Shaping a nanobody for a Tsi6 domain-containing protein

The site on this bacterial Tsi6 domain-containing protein poses a problem of mixed chemistry. Its helices set leucine, valine and isoleucine among acidic and basic side chains, with a short loop alongside. A binder has to cover the greasy parts while accommodating polar groups that would otherwise sit in water. None of these binders was made or tested; structures and binding effects alike are predictions.

Target sequence: MTKDKAIDIVVYTLEKSFEILQNNSTWQPIVSVRNQLKYILEALRNENDRFKLNEINIGLYAVREFENDYNDFADRLHEVSGICRLMIKGKL

Starting nanobody: EVQLVESGGGLVQAGGSLRLFCAASGFDVEDYLMAWLRQAPGKRREWVALIDFNGNIEYADSVKDRFTISRDNAKNTVSLQMNSLKPEDTAIYFCAREGPRPYTLWGQGTQVTVSS

Residues are numbered sequentially along each chain, without an antibody numbering scheme. Every swap is in the nanobody, and target residues are identified as such. Each mutant is built on, and compared with, the best design so far, called the template.

1. Tyr32 to Asp in CDR1 comes with Pro100 to Asn in CDR3. The tyrosine lies against target Arg85, the proline against target Asp75. The mutant is expected to be a weaker binder. Asp32 forms a salt bridge with Arg85, but Asn100 finds no lasting partner and binder Leu33 leaves target Val63. Lost packing may outweigh the new charge pair.

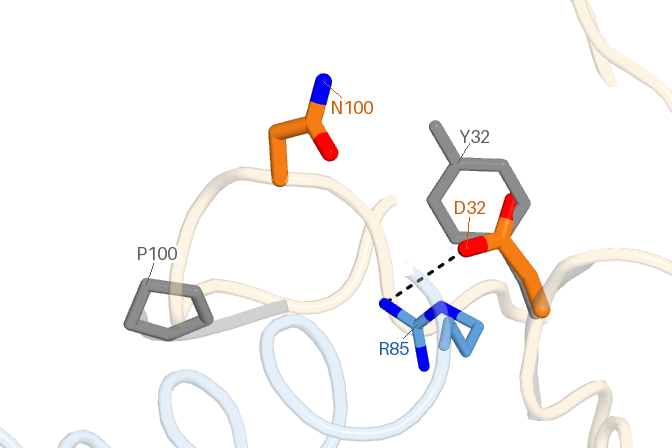
Tyr32 to Asp and Pro100 to Asn with target Arg85, the old binder overlaid on the new pose; old side chains are gray, new ones orange and target residues blue. Only one of the repeated predictions is pictured each time, with dashes for its possible hydrogen bonds; a bond that most other predictions lack is treated as absent in the text.

2. Leu33 to Phe in CDR1 is paired with Asn56 to Asp in CDR2. The leucine rests on target Gly59 and Val63, while the asparagine grazes target Ile56, Asn57 and Leu60. A much weaker binder is expected. The mutant cannot be placed reliably on the target, so contacts offer no explanation, though the ring may be too bulky.

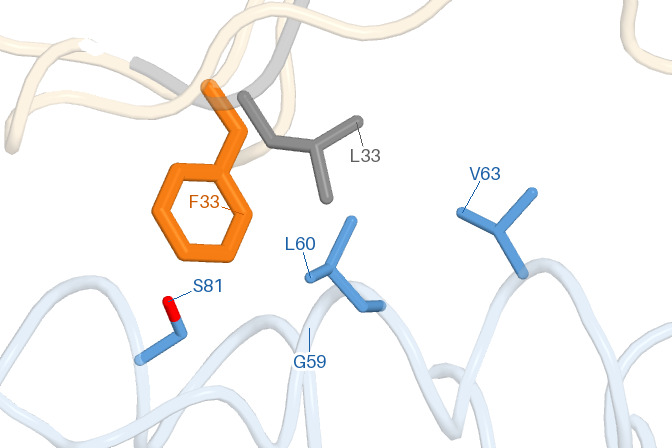
Leu33 to Phe with target Gly59, Leu60, Val63 and Ser81.

3. Asn54 to Lys changes a CDR2 residue that hydrogen-bonds to the target backbone at Leu53, Asn54 and Ile56. This mutant is expected to bind more weakly. Lysine keeps two of those partners but loses Leu53, and a new salt bridge from binder Arg44 to target Asp69 does not compensate. A compact amide, able to donate and accept hydrogen bonds, probably fits this backbone better.

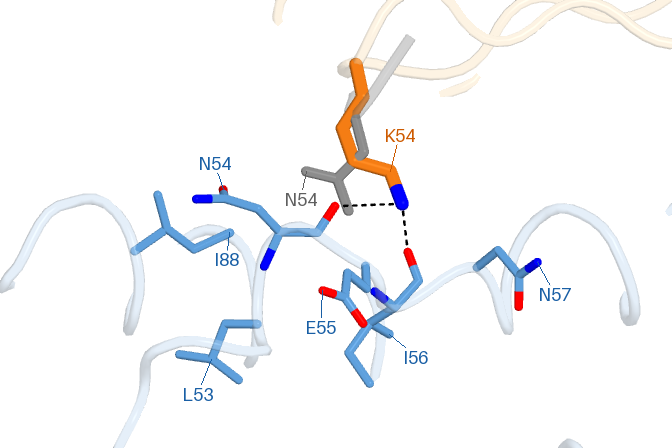
Asn54 to Lys with target residues Leu53 through Asn57 and Ile88.

4. Glu58 to Ala shortens a CDR2 side chain that touches target Leu60 and forms a salt bridge with target Arg64. The result is expected to be a much stronger binder and becomes the template. Alanine keeps the Leu60 contact without the bridge. Stripping water from a carboxylate beside a leucine may cost more than the charge pair repays.

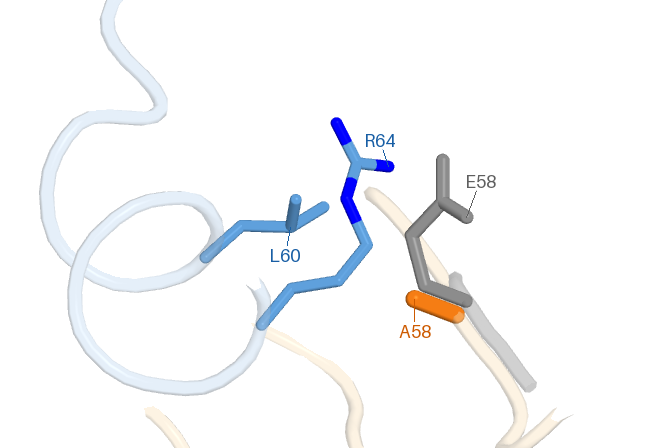
Glu58 to Ala with target Leu60 and Arg64.

5. Glu98 to Asp trims one carbon from a CDR3 residue that hydrogen-bonds to target His78 and Ser81. Here the expectation is far weaker binding. Aspartate holds His78 and pairs with target Arg85 but loses Ser81, and binder Asp31 stops packing against target Lys89. The shorter chain may hold its charge where it is harder to accommodate.

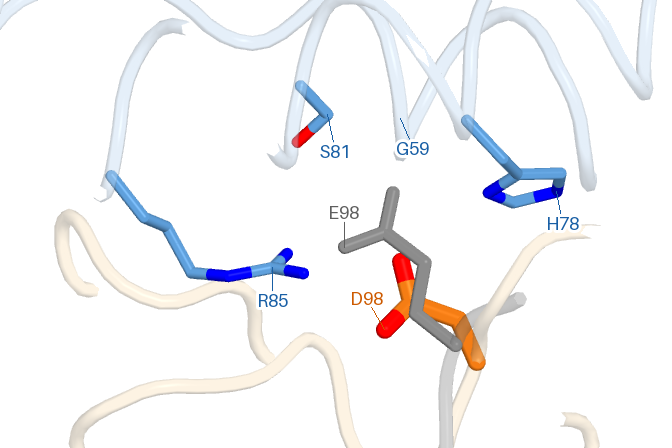
Glu98 to Asp with target Gly59, His78, Ser81 and Arg85.

6. Tyr32 to Asn is combined with Pro102 to Arg in CDR3. The tyrosine leans on target Arg85, and the proline has no consistent contact. Expected to be a much stronger binder, this mutant is the new template, with both swaps kept. Asn32 only brushes Arg85, while Arg102 hydrogen-bonds to target Asn71 and forms a salt bridge with target Asp75. Reaching that acidic patch plausibly helps, but neither swap is tried alone.

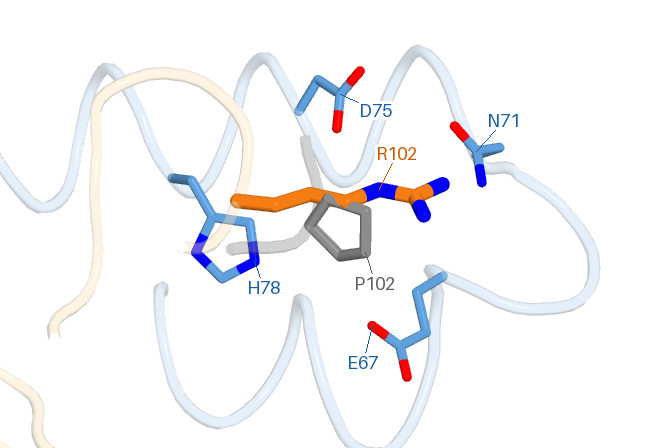
Pro102 to Arg with target Glu67, Asn71, Asp75 and His78.

7. Asn54 to Phe puts a ring in place of the amide that bonds to the target backbone. Binding is expected to weaken. The ring packs against target Asn54, Ile56, Cys84 and Ile88, but the backbone hydrogen bonds vanish, as does the one from binder Glu98 to target His78. Extra nonpolar contact seems a poor exchange for them.

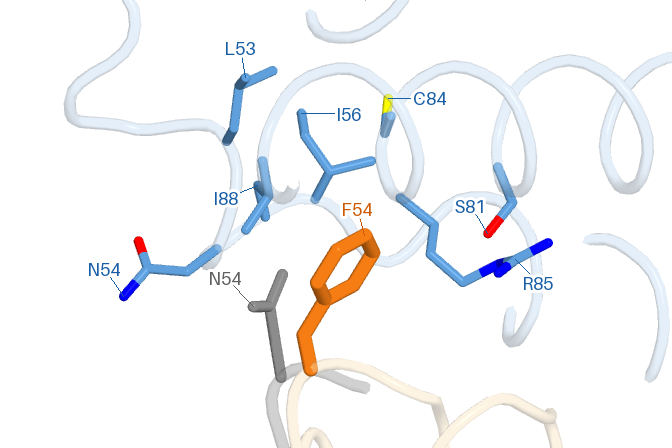
Asn54 to Phe with target Leu53, Asn54, Ile56, Cys84 and Ile88.

8. Asp31 to Ile in CDR1 accompanies Arg101 to Lys in CDR3. The aspartate forms a salt bridge with target Lys89; the arginine lies against target Asp75, close to the like charge of target Arg76. Together they are expected to give a far weaker binder. Ile31 still touches Lys89 and Lys101 still touches Asp75, but the bridge is gone and binder Phe53 leaves target Arg85. Losing the acid is a plausible cause, though the swaps cannot be separated.

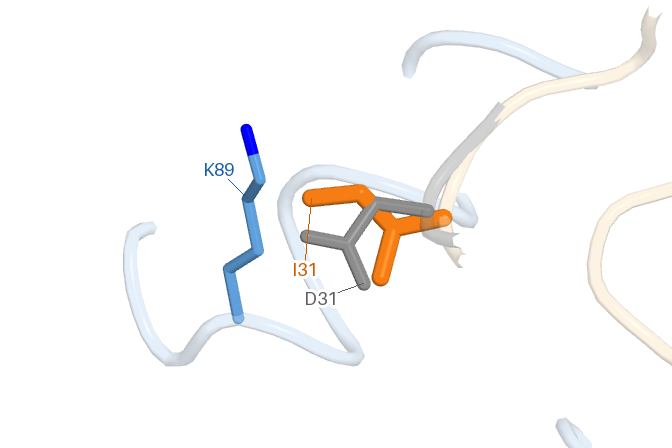
Asp31 to Ile with target Lys89.

9. Glu98 to Ile replaces the acid bonded to target His78 and Ser81 with a branched hydrocarbon. This one is expected to be a stronger binder, and it takes over as template. Isoleucine packs against His78 without either hydrogen bond. Binder Asp31 gains a salt bridge to target Arg85 and binder Phe53 reaches Ser81, although binder Arg102 loses its bond to target Asn71. With mutant 5, this suggests that the spot prefers nonpolar packing to a partly buried acid.

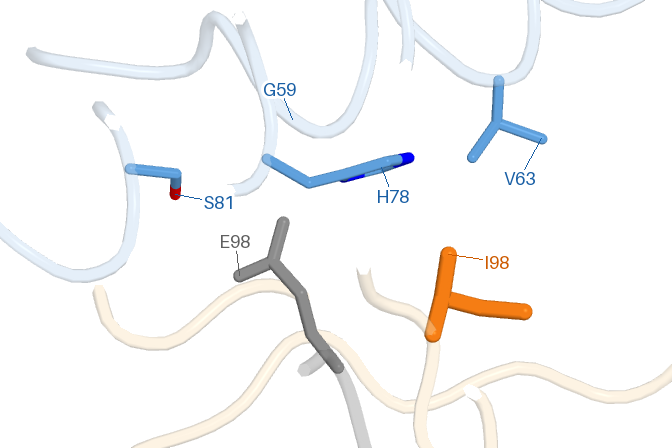
Glu98 to Ile with target Gly59, Val63, His78 and Ser81.

10. Asn54 to Thr offers a hydroxyl where the amide bonds to three target backbone positions. The mutant is expected to be a much weaker binder. Threonine touches target Asn54 but makes none of those bonds, and binder Asp31 trades its salt bridge with target Arg85 for a backbone hydrogen bond. Being small and polar is apparently insufficient without the amide's reach and geometry.

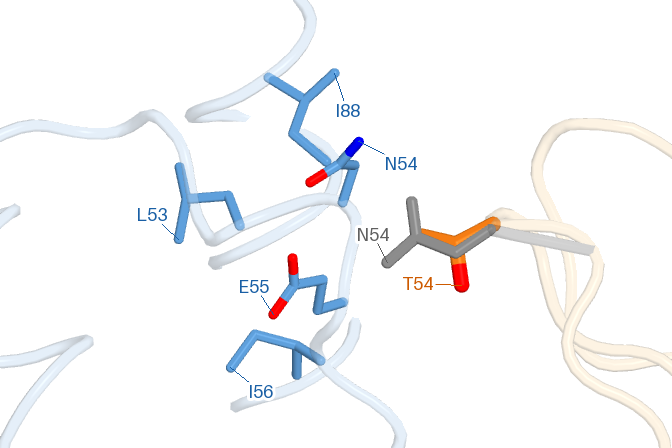
Asn54 to Thr with target residues Leu53 through Ile56 and Ile88.

11. Phe53 to Ile alters a CDR2 residue whose ring spans target Ser81, Cys84, Arg85 and Ile88. Weaker binding is expected. Isoleucine reaches only Arg85, so this patch probably needs a broad, flat side chain to cover it.

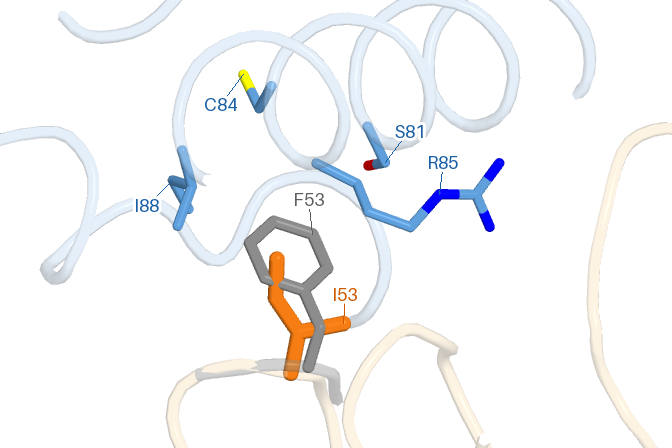
Phe53 to Ile with target Ser81, Cys84, Arg85 and Ile88.

12. Arg101 to Ser removes a side chain that hydrogen-bonds to target Asn71 and forms a salt bridge with target Asp75. The mutant is expected to bind about as well as the template, which stays. Serine keeps the backbone hydrogen bond to Asp75 and adds one from its hydroxyl. The charge at this position seems dispensable.

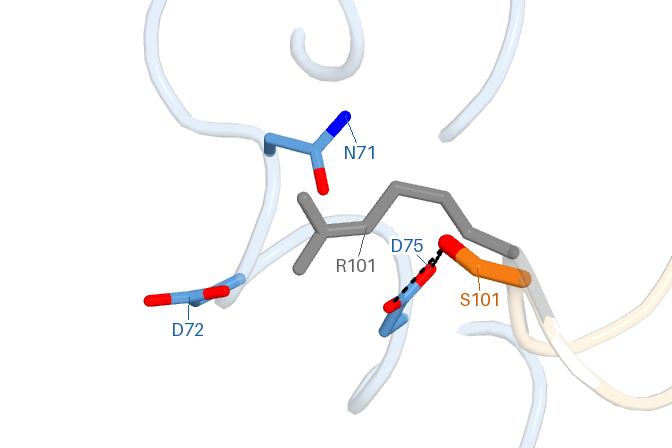
Arg101 to Ser with target Asn71, Asp72 and Asp75.

13. Leu50 to Asn and Asp52 to Gly both fall in CDR2. Both original residues touch target Leu60, and the leucine also covers target Val63. A far weaker binder is the expected result. No dependable pose emerges, so the cause is uncertain; the pair may remove too much cover from this hydrophobic patch.

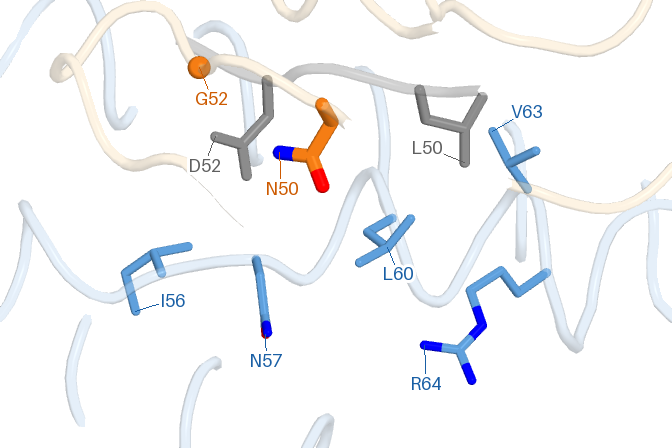
Leu50 to Asn and Asp52 to Gly with target Ile56, Asn57, Leu60, Val63 and Arg64.

14. Asn54 to Gly joins Gly99 to Arg in CDR3. The asparagine holds the target backbone, while the glycine just skims target His78. The pair is expected to weaken binding. Gly54 loses the hydrogen bonds, though binder Asn56 picks one up to the backbone of target Asn54. Arg99 lands near target Arg85, so repulsion and lost bonds could each contribute.

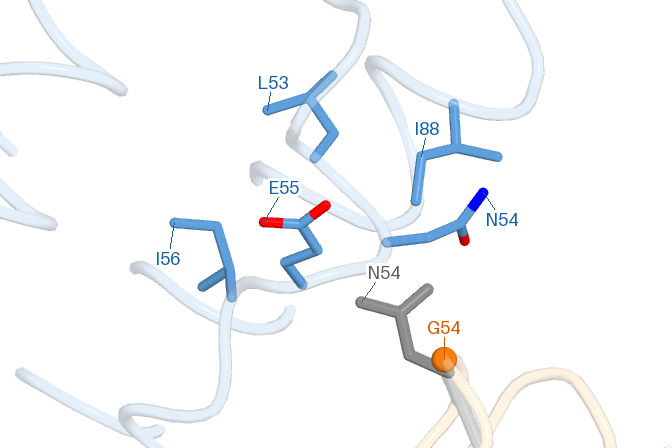
Asn54 to Gly with target residues Leu53 through Ile56 and Ile88.

15. Ala58 to Lys lengthens a side chain that now rests against target Arg64. It is expected to make a weaker binder. Lysine touches target Leu60 but brings a positive charge close to Arg64. Since alanine outdoes both glutamate and lysine, a small, neutral residue appears to suit this spot.

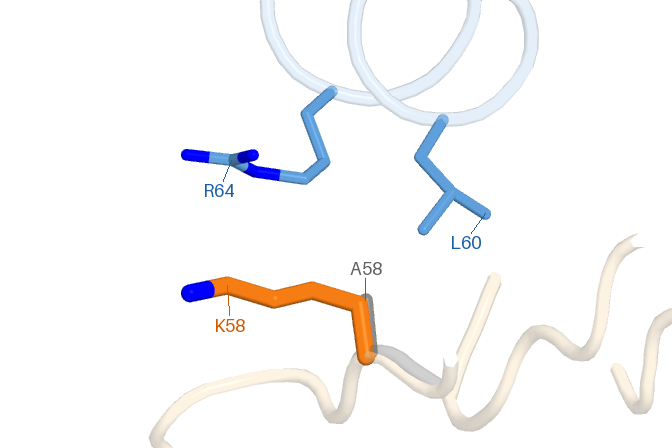
Ala58 to Lys with target Leu60 and Arg64.

16. Asp52 to Ile changes a residue lying against target Leu60. The mutant is expected to bind less strongly. Isoleucine keeps that contact and adds target Asn57, but binder Asn54 and Asn56 lose their backbone bonds to target Leu53 and Ile56, respectively. The aspartate may help hold CDR2 in shape for its neighbors.

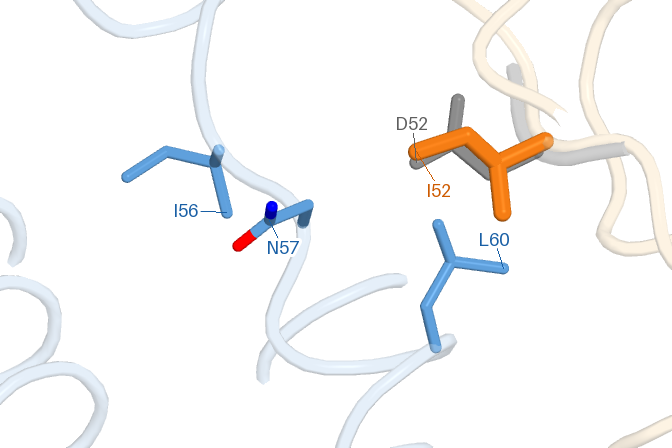
Asp52 to Ile with target Ile56, Asn57 and Leu60.

17. Leu33 to Met comes with Phe53 to Leu. Leu33 sits on target Gly59, and Phe53 covers target Ser81, Cys84, Arg85 and Ile88. This mutant is expected to be a much weaker binder. Met33 adds contact with target Leu60, but Leu53 retains only Arg85, and binder Pro100 leaves target His78. The lost coverage echoes mutant 11, although methionine may share the blame.

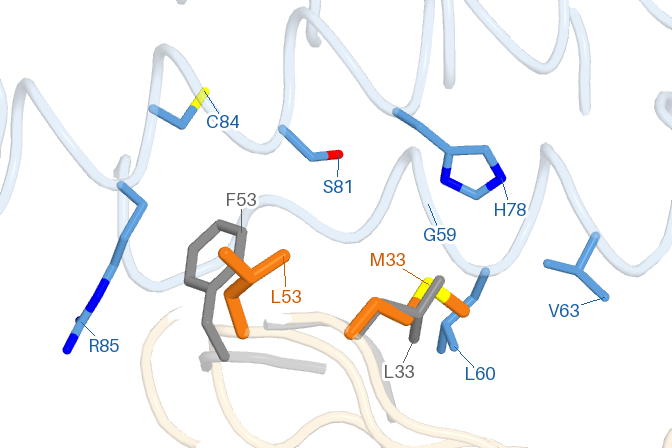
Leu33 to Met and Phe53 to Leu with target Gly59, Leu60, His78, Ser81, Cys84 and Arg85.

The best design overall is mutant 9, carrying Tyr32 to Asn, Glu58 to Ala, Glu98 to Ile and Pro102 to Arg. Its interface is confidently modelled, and it is expected to be a much stronger binder than the starting nanobody.

Final nanobody: EVQLVESGGGLVQAGGSLRLFCAASGFDVEDNLMAWLRQAPGKRREWVALIDFNGNIAYADSVKDRFTISRDNAKNTVSLQMNSLKPEDTAIYFCARIGPRRYTLWGQGTQVTVSS

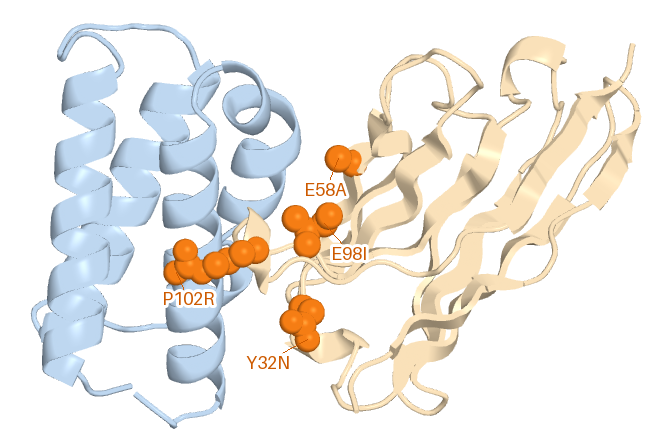
The final complex, with the target pale blue, the binder pale orange and side chains that differ from the start as orange spheres.

What does this target want? The predictions favor asparagine at binder position 54, bonding to the target backbone at Leu53, Asn54 and Ile56, and an aromatic ring at 53, spread across target Ser81, Cys84, Arg85 and Ile88. Aspartate is preferred to isoleucine at 52. Binder Leu33, Trp47 and Leu50 cover the target stretch from Gly59 to Arg64, though none is varied alone. Position 58 favors a small, neutral side chain, and 98 a nonpolar one against target His78.

Charge looks most useful at binder Asp31, facing target Arg85 and Lys89, and possibly at Arg102, although both clues come from paired swaps and Arg102 is not among the final model's main contacts. Position 101 accepts arginine or serine against target Asp75. The predictions argue against acids at 58 and 98, added positive charge near target Arg64 or Arg85, and giving up either the amide at 54 or the ring at 53.